Researcher: The target is the ribosomal processing cysteine protease Prp from the Terrabacteria group: MIQIRIREVDGHFIGLHFSGHAGSDEPGRDLICAAISSIAFGTLNALETMKPQQKLSVEENEIDIEVLNPDQVTDTILRTAYIQCETVRDQNQEFIQIKKEKVK

The starting nanobody, numbered sequentially like the target, is: QVQLQESGGGLVQPGGSLRLSCAASGSNIRFMTMGWYRQPPGKQREWVATISYNGSAKYADSVKGRFAISRDNAKNTVYLQMNDLKPEDTAVYYCNASLFFIDSWGQGTQVTVSS

In silico complex, binder last:
């Protein structure tokens, strides 16, 4: 199961978290994992290119993005990633869980 | 996707040194975990060293104190400095790059330690 969590404050996306593990023998899961990994990688690269100095953590089965200085650019990057993840999830709900959390 | 090309292998005498390079292209390695693996003649591929995206390195016990992994993200390159080489270090050395479920391998470079 791939877990994707989005954190939101005052209408801005301030966090994006990916977790899960490879090694399932479910048919088609490897393709879904690759799609989500590509979205995560593209998002990390977009932030590094356009709005560096966000708080990023990349571990074996976990990627966390924390936006330290929210603005329209960071919000657009994270919203795009969220929409892309939902696009993959819509036909793969057995393998992907997406949760949006409002934070105070 | 990221393409990896190893270089720097060759024939060296016991006690000698070599420096392997792994040049990446097609994508940057900034957020990737990079690693070196080796396959000795007639044996299974085994882990040698890894270096995290932030520079933290880990080593197999058989190479600790003799090998040093490093990365230069500006050059999109990873290195393996191999000192005090022994005949048992003879192997094809492979570079690896990983991020989440993405996993890429180079074609390998031969290291032979023989008198």
């Amino acid at each position: 199961m791939i877990q994707i969590r989005i954190r939101e404050v005052d209408g801005h996306f301030i966090g994006l978290h990916f977790s899960g593990h490879a090694g399932s023998d479910e048919p088609g899961r490897d393709l879904i994992c690759a799609a989500i990994s590509s979205i995560a990688f593209g998002t990390l690269n977009a932030l590094e290119t356009m709005k560096p100095q966000q708080k990023l953590s990349v571990e074996e089965n976990e990627i966390d993005i924390e936006v330290l200085n929210p603005d329209q650019v960071t919000d657009t990057i994270l919203r795009t990633a969220y929409i892309q993840c939902e696009t993959v999830r819509d036909q793969n709900q057995e393998f992907i869980q997406i949760k949006k959390e409002k934070v105070k | 996707q990221v393409q990896l090309q190893e270089s720097g292998g060759g024939l060296v005498q016991p006690g000698g040194s070599l420096r392997l390079s792994c040049a990446a292209s097609g994508s940057n390695i900034r957020f990737m975990t990079m690693g070196w693996y080796r396959q000795p003649p007639g044996k299974q591929r085994e882990w040698v060293a890894t270096i995290s995206y932030n520079g933290s390195a880990k080593y197999a016990d058989s190479v600790k104190g003799r090998f040093a992994i490093s990365r230069d993200n500006a050059k999109n390159t990873v290195y393996l400095q191999m000192n005090d080489l022994k005949p048992e270090d003879t192997a094809v050395y492979y570079c690896n790059a990983s991020l989440f479920f993405i996993d890429s391998w180079g074609q390998g470079t031969q290291v032979t330690v023989s008198s």

Modeller: All structures and binding outcomes here are computed, not measured.

Researcher: What does Met32Leu/Tyr53Leu/Phe101Trp do to the nanobody?

Modeller: Predicted affinity falls. Originally, binder Met32 rests on target Phe41, binder Tyr53 hydrogen-bonds to the backbone of target Leu56, and binder Phe101 sits among target Ile2, Gly20, His21, Ala22 and Cys33. The variant has no reliable placement, and no single replacement can be blamed. The start remains the working design.

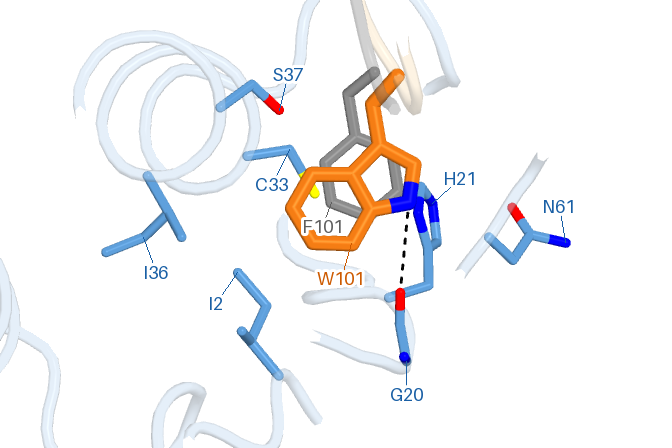
Phe101Trp near target Ile2, Gly20 and Cys33, with the old side chain gray, the new one orange and target residues blue. Throughout, dashed lines are the polar contacts of just the one model drawn; the description keeps to bonds found in a majority of the models.

Researcher: What about Phe31Tyr/Phe101Thr/Ile102Ser?

Modeller: Predicted affinity is far lower. In CDR1, Phe31 lies against target Leu44, Glu48 and Leu56, while Ile102 in CDR3 meets target Ser37 and Phe41. The new contacts are uncertain, but all three replacements add hydroxyls and two shrink the side chain, probably costing nonpolar packing.

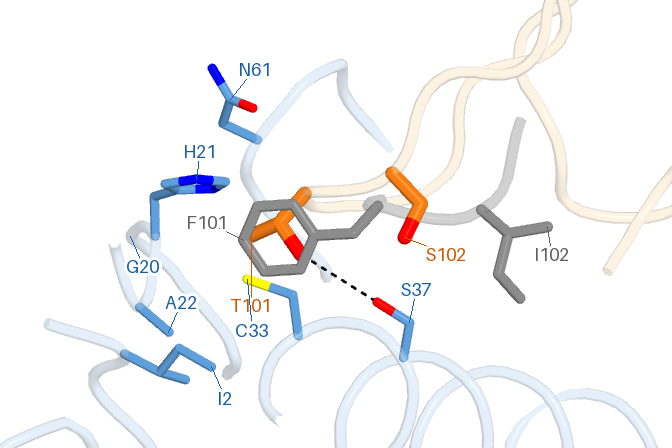
Phe101Thr/Ile102Ser near target Ala22, Cys33 and Ser37.

Researcher: And Phe100Met/Phe101Glu/Ile102Thr, all in CDR3?

Modeller: The predicted effect is strongly negative. Binder Phe100 starts against target Phe18, Ser19, Ser37, Asn61 and Ile63. The variant cannot be placed with confidence; losing both rings and bringing a charge into a largely nonpolar site may be responsible.

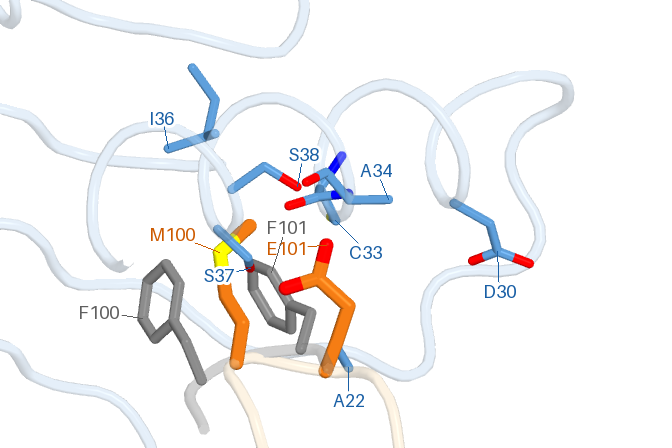
Phe100Met/Phe101Glu, overlaid on the earlier pose, near target Asp30, Cys33 and Ser37.

Researcher: How does Asn28Leu/Phe100Tyr/Phe101Trp fare?

Modeller: Predicted affinity falls sharply. Leucine's side chain cannot reproduce the hydrogen bond from binder Asn28 to target Asn45, and enlarging two neighbouring rings may crowd CDR3. Without a dependable pose, both explanations are tentative.

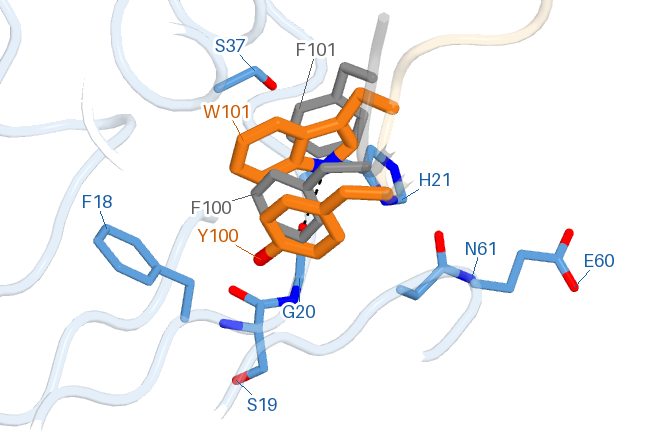
Phe100Tyr/Phe101Trp near target Phe18, Ser19 and Asn61.

Researcher: What happens with Phe100Leu alone?

Modeller: Predicted affinity rises, and this becomes the working design. Leucine keeps target Phe18, Ser37, Asn61 and Ile63, and trades Ser19 for Glu62. Binder Phe101 gains target Ser19 and Ile36, and binder Phe31 gains target Phe41. A smaller side chain that is still hydrophobic seems to let its neighbour settle in.

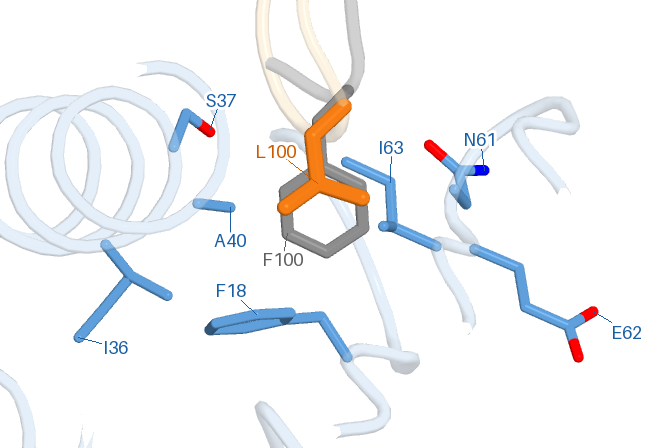
Phe100Leu among target Phe18, Asn61, Glu62 and Ile63.

Researcher: What does Ile102Phe do on that background?

Modeller: Predicted affinity is lower. Binder Ile102 now rests on target Ala34, whereas phenylalanine only grazes target Ser37, and binder Phe101 loses target Ile36. The ring may fit this helix poorly and disturb the adjacent residue.

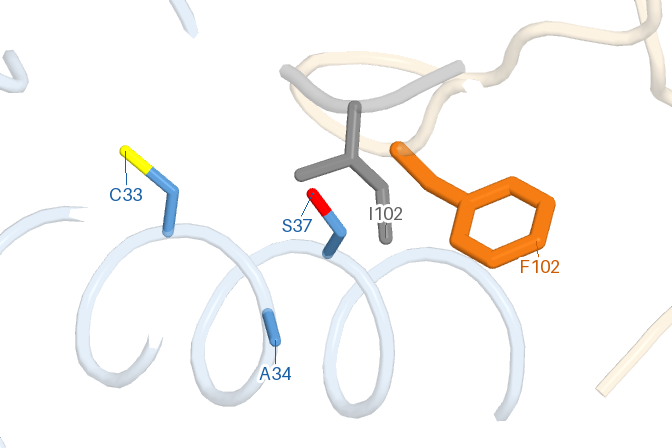
Ile102Phe beside target Cys33, Ala34 and Ser37.

Researcher: How does the round with Asn28His/Leu100Thr/Phe101Gln go?

Modeller: It has a large negative predicted effect. Binder Asn28 is by now only skimming target Phe41 and Asn45, but Leu100 and Phe101 in CDR3 pack extensively. Making those two polar is a plausible cause, though the variant has no trustworthy structure to confirm it.

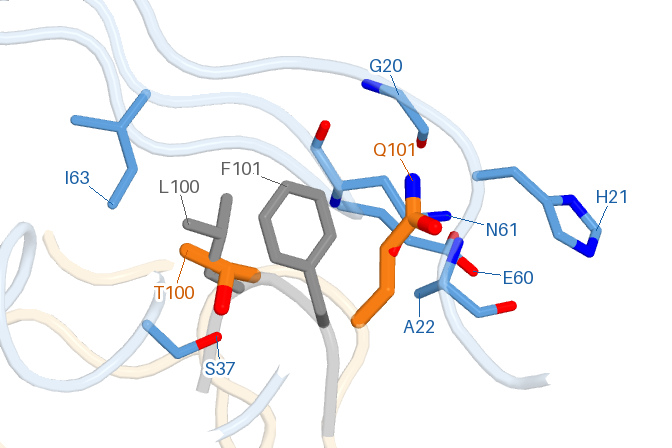
Leu100Thr/Phe101Gln, overlaid on the earlier pose, near target Gly20, Ser37 and Ile63.

Researcher: And Phe101Trp by itself?

Modeller: Predicted affinity is essentially unchanged, so the working design keeps phenylalanine. Tryptophan retains the backbone hydrogen bond to target Ser37 and the same packing partners except target Gly20, while binder Phe31 loses target Phe41. The site apparently accepts the larger ring without rewarding it.

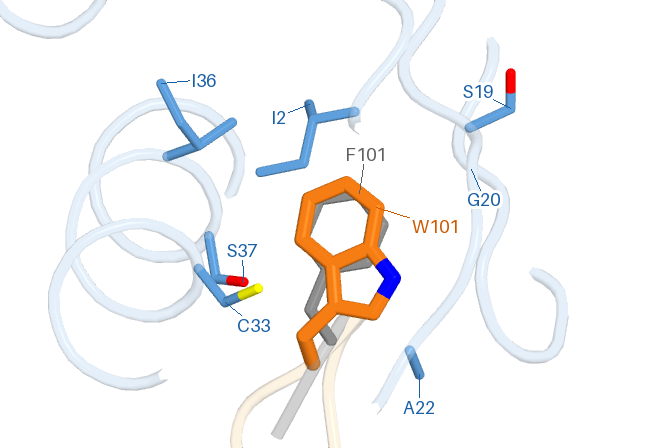
Phe101Trp among target Ile2, Ala22, Cys33 and Ile36.

Researcher: What about Phe31Leu?

Modeller: Predicted affinity falls steeply. Binder Phe31 spans target Phe41, Leu44, Glu48 and Leu56, and with leucine there the nanobody has no convincing placement. Hydrophobicity alone seems insufficient here; the patch probably needs the ring's reach and flat surface.

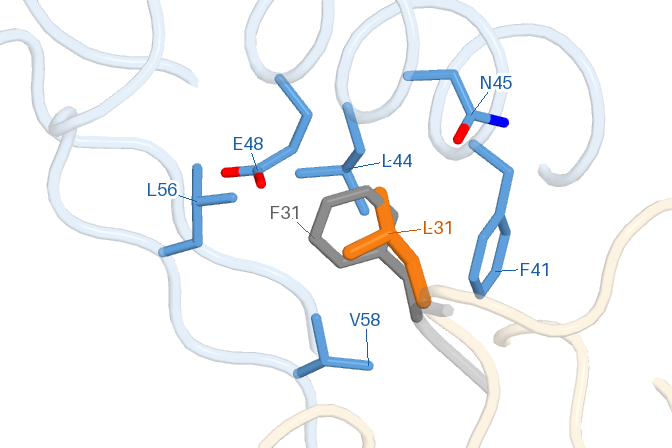
Phe31Leu near target Phe41, Leu44, Glu48 and Leu56.

Researcher: What comes of Asn28Gly/Leu99Ile/Phe101Trp?

Modeller: The predicted effect is positive, and all three enter the working design. Where binder Leu99 makes a backbone hydrogen bond to target Ser37, Ile99 lies against target Phe41 and Ile63, suitable partners for a branched hydrocarbon. Binder Trp101 keeps its predecessor's contacts, Gly28 stays peripheral, and Phe31 loses target Phe41. Tryptophan alone is neutral, which points to the other replacements or to the combination.

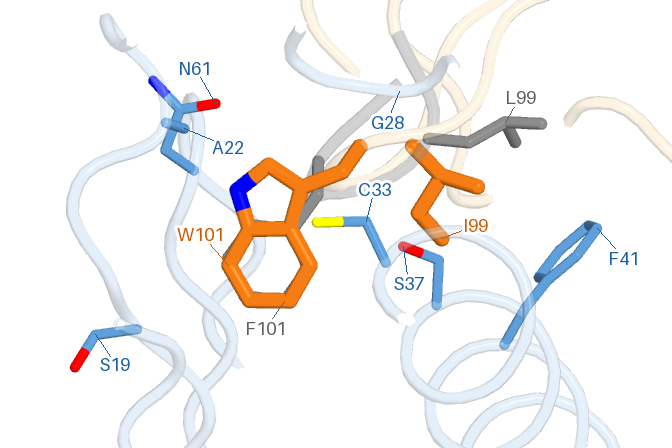
Leu99Ile/Phe101Trp near target Cys33, Ser37 and Phe41.

Researcher: And Phe31Val/Trp101Tyr/Ile102Thr?

Modeller: Predicted affinity is much lower. Valine removes the ring facing target Leu44 and Leu56, tyrosine brings a hydroxyl to the position beside target Ile2 and Cys33, and threonine replaces the isoleucine on target Ala34 and Ser37. The pose is unresolved, though the result fits the sensitivity seen with Phe31Leu.

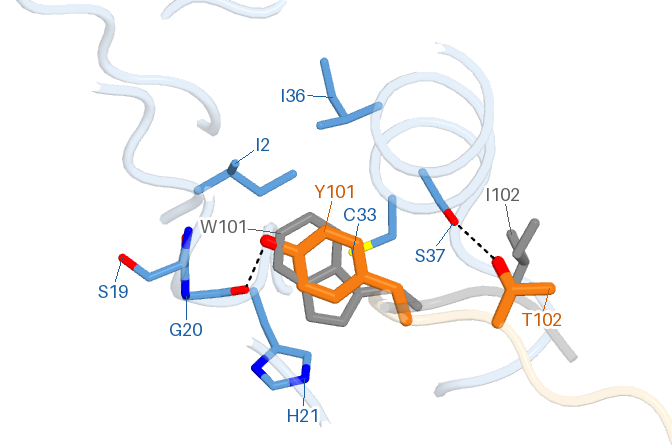
Trp101Tyr/Ile102Thr near target Ile2, Cys33 and Ser37.

Researcher: How does Gly28Leu/Phe31Leu/Tyr53Ile compare?

Modeller: Predicted affinity falls a long way. Binder Leu28, like glycine, only brushes target Phe41. Binder Leu31 keeps target Leu44 and Glu48 but exchanges Leu56 for Asn45. In CDR2, Ile53 keeps target Val58 but lacks tyrosine's hydrogen bond to the target Leu56 backbone. Losing both links to that strand may contribute.

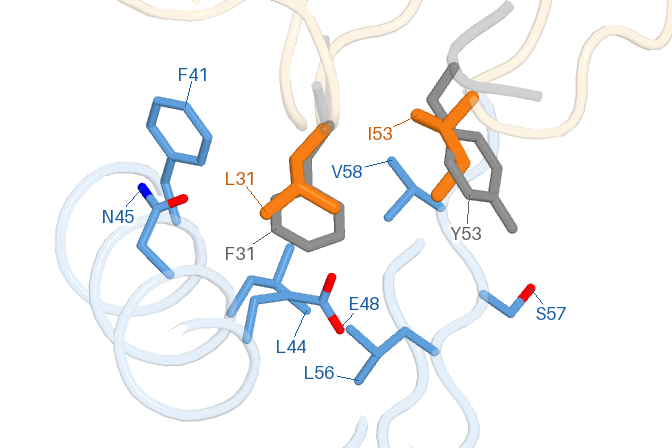
Phe31Leu/Tyr53Ile near target Leu44, Leu56 and Val58.

Researcher: What does Ser27Asn/Arg30His/Ile102Leu give?

Modeller: Predicted affinity is higher, making this the working design. Binder Arg30's salt bridge to target Glu48 gives way to a hydrogen bond and packing from histidine. Binder Asn27 stays marginal, and Leu102 touches the target helix more lightly than isoleucine. Binder Phe31 regains target Phe41, but binder Tyr53 loses its hydrogen bond and Trp101 loses target Ile36. These mixed changes do not clearly explain the gain.

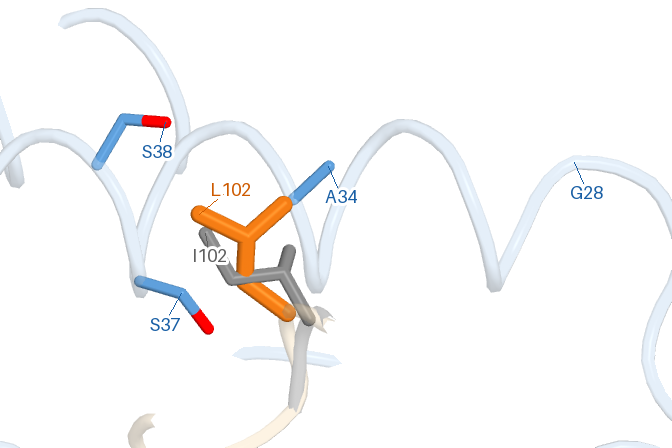
Ile102Leu beside target Ala34, Ser37 and Ser38.

Researcher: What about Asn54Lys in CDR2?

Modeller: The predicted effect is negative. Asparagine just reaches target Glu59, and lysine finds no lasting partner despite its complementary charge. So small a contact change leaves the cause unclear.

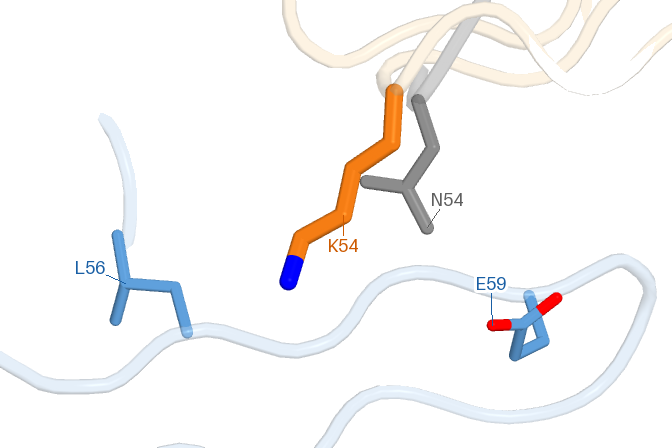
Asn54Lys near target Leu56 and Glu59.

Researcher: And His30Asn?

Modeller: Predicted affinity falls. Histidine's hydrogen bond and packing with target Glu48 disappear, perhaps because asparagine is too short. Binder Tyr53 recovers its bond to the target Leu56 backbone, which apparently does not compensate.

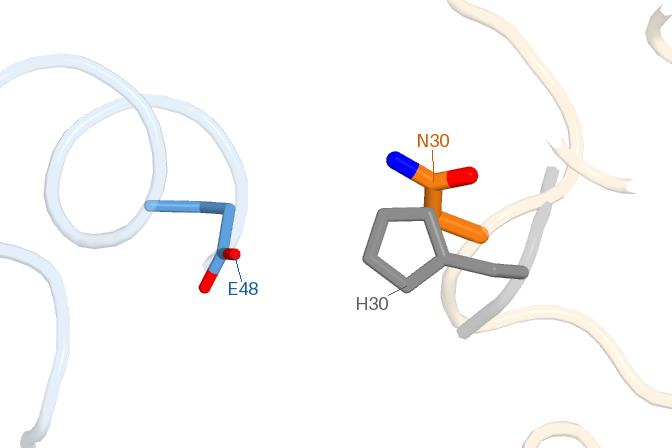
His30Asn near target Glu48.

Researcher: How does Asn27Gln/Gly28Val/Tyr53His fare?

Modeller: Predicted affinity is lower. Binder Gln27 meets target Phe41 more fully, Val28 stays marginal, and His53 adds a backbone-directed hydrogen bond to the existing packing against target Val58. However, binder His30 loses its hydrogen bond to target Glu48 and binder Phe31 loses target Phe41, which may outweigh those additions.

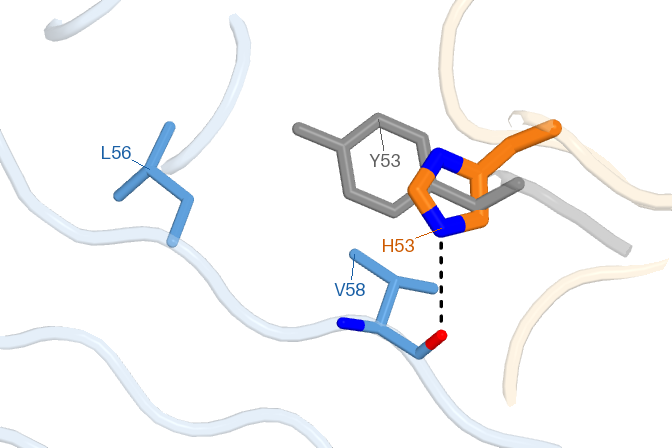
Tyr53His near target Leu56 and Val58.

Researcher: Which design is best overall?

Modeller: The one carrying Ser27Asn/Asn28Gly/Arg30His/Leu99Ile/Phe100Leu/Phe101Trp/Ile102Leu. Its predicted affinity is far higher than the start's, with moderate confidence in the modelled interface. Its sequence is: QVQLQESGGGLVQPGGSLRLSCAASGNGIHFMTMGWYRQPPGKQREWVATISYNGSAKYADSVKGRFAISRDNAKNTVYLQMNDLKPEDTAVYYCNASILWLDSWGQGTQVTVSS

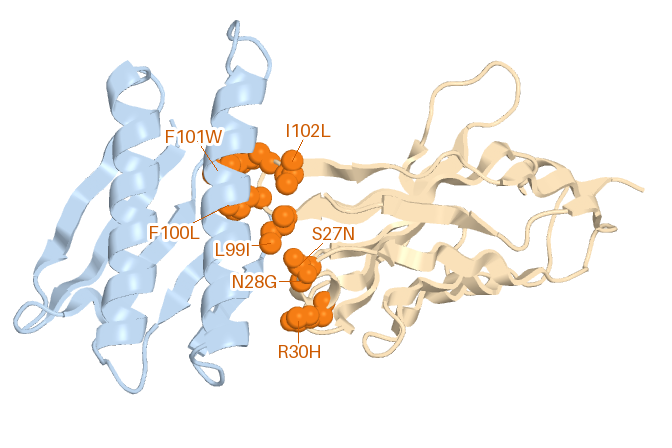
The whole final complex, with the target pale blue, the binder pale orange and side chains that differ from the start as orange spheres.

Researcher: What does this target want from a binder?

Modeller: The predictions favor a hydrophobic CDR3. Leucine is preferred to phenylalanine at binder position 100, against target Phe18 and Ile63. Position 101 takes phenylalanine or tryptophan beside target Ile2, Ala22 and Cys33, with a backbone hydrogen bond to target Ser37. Binder Ile99, against target Phe41, Val58 and Ile63, and binder Leu102 are supported only as parts of combinations.

In CDR1, they favor Phe31 across target Leu44 and Leu56, and a residue at 30 that reaches target Glu48, as histidine does. Binder Met32 and Tyr53 cover target Phe41 and Val58, though neither is varied alone. The predictions argue against leucine at binder position 31, phenylalanine at 102, asparagine at 30 and lysine at 54, and, from combined replacements only, against small polar or charged side chains at 100 to 102.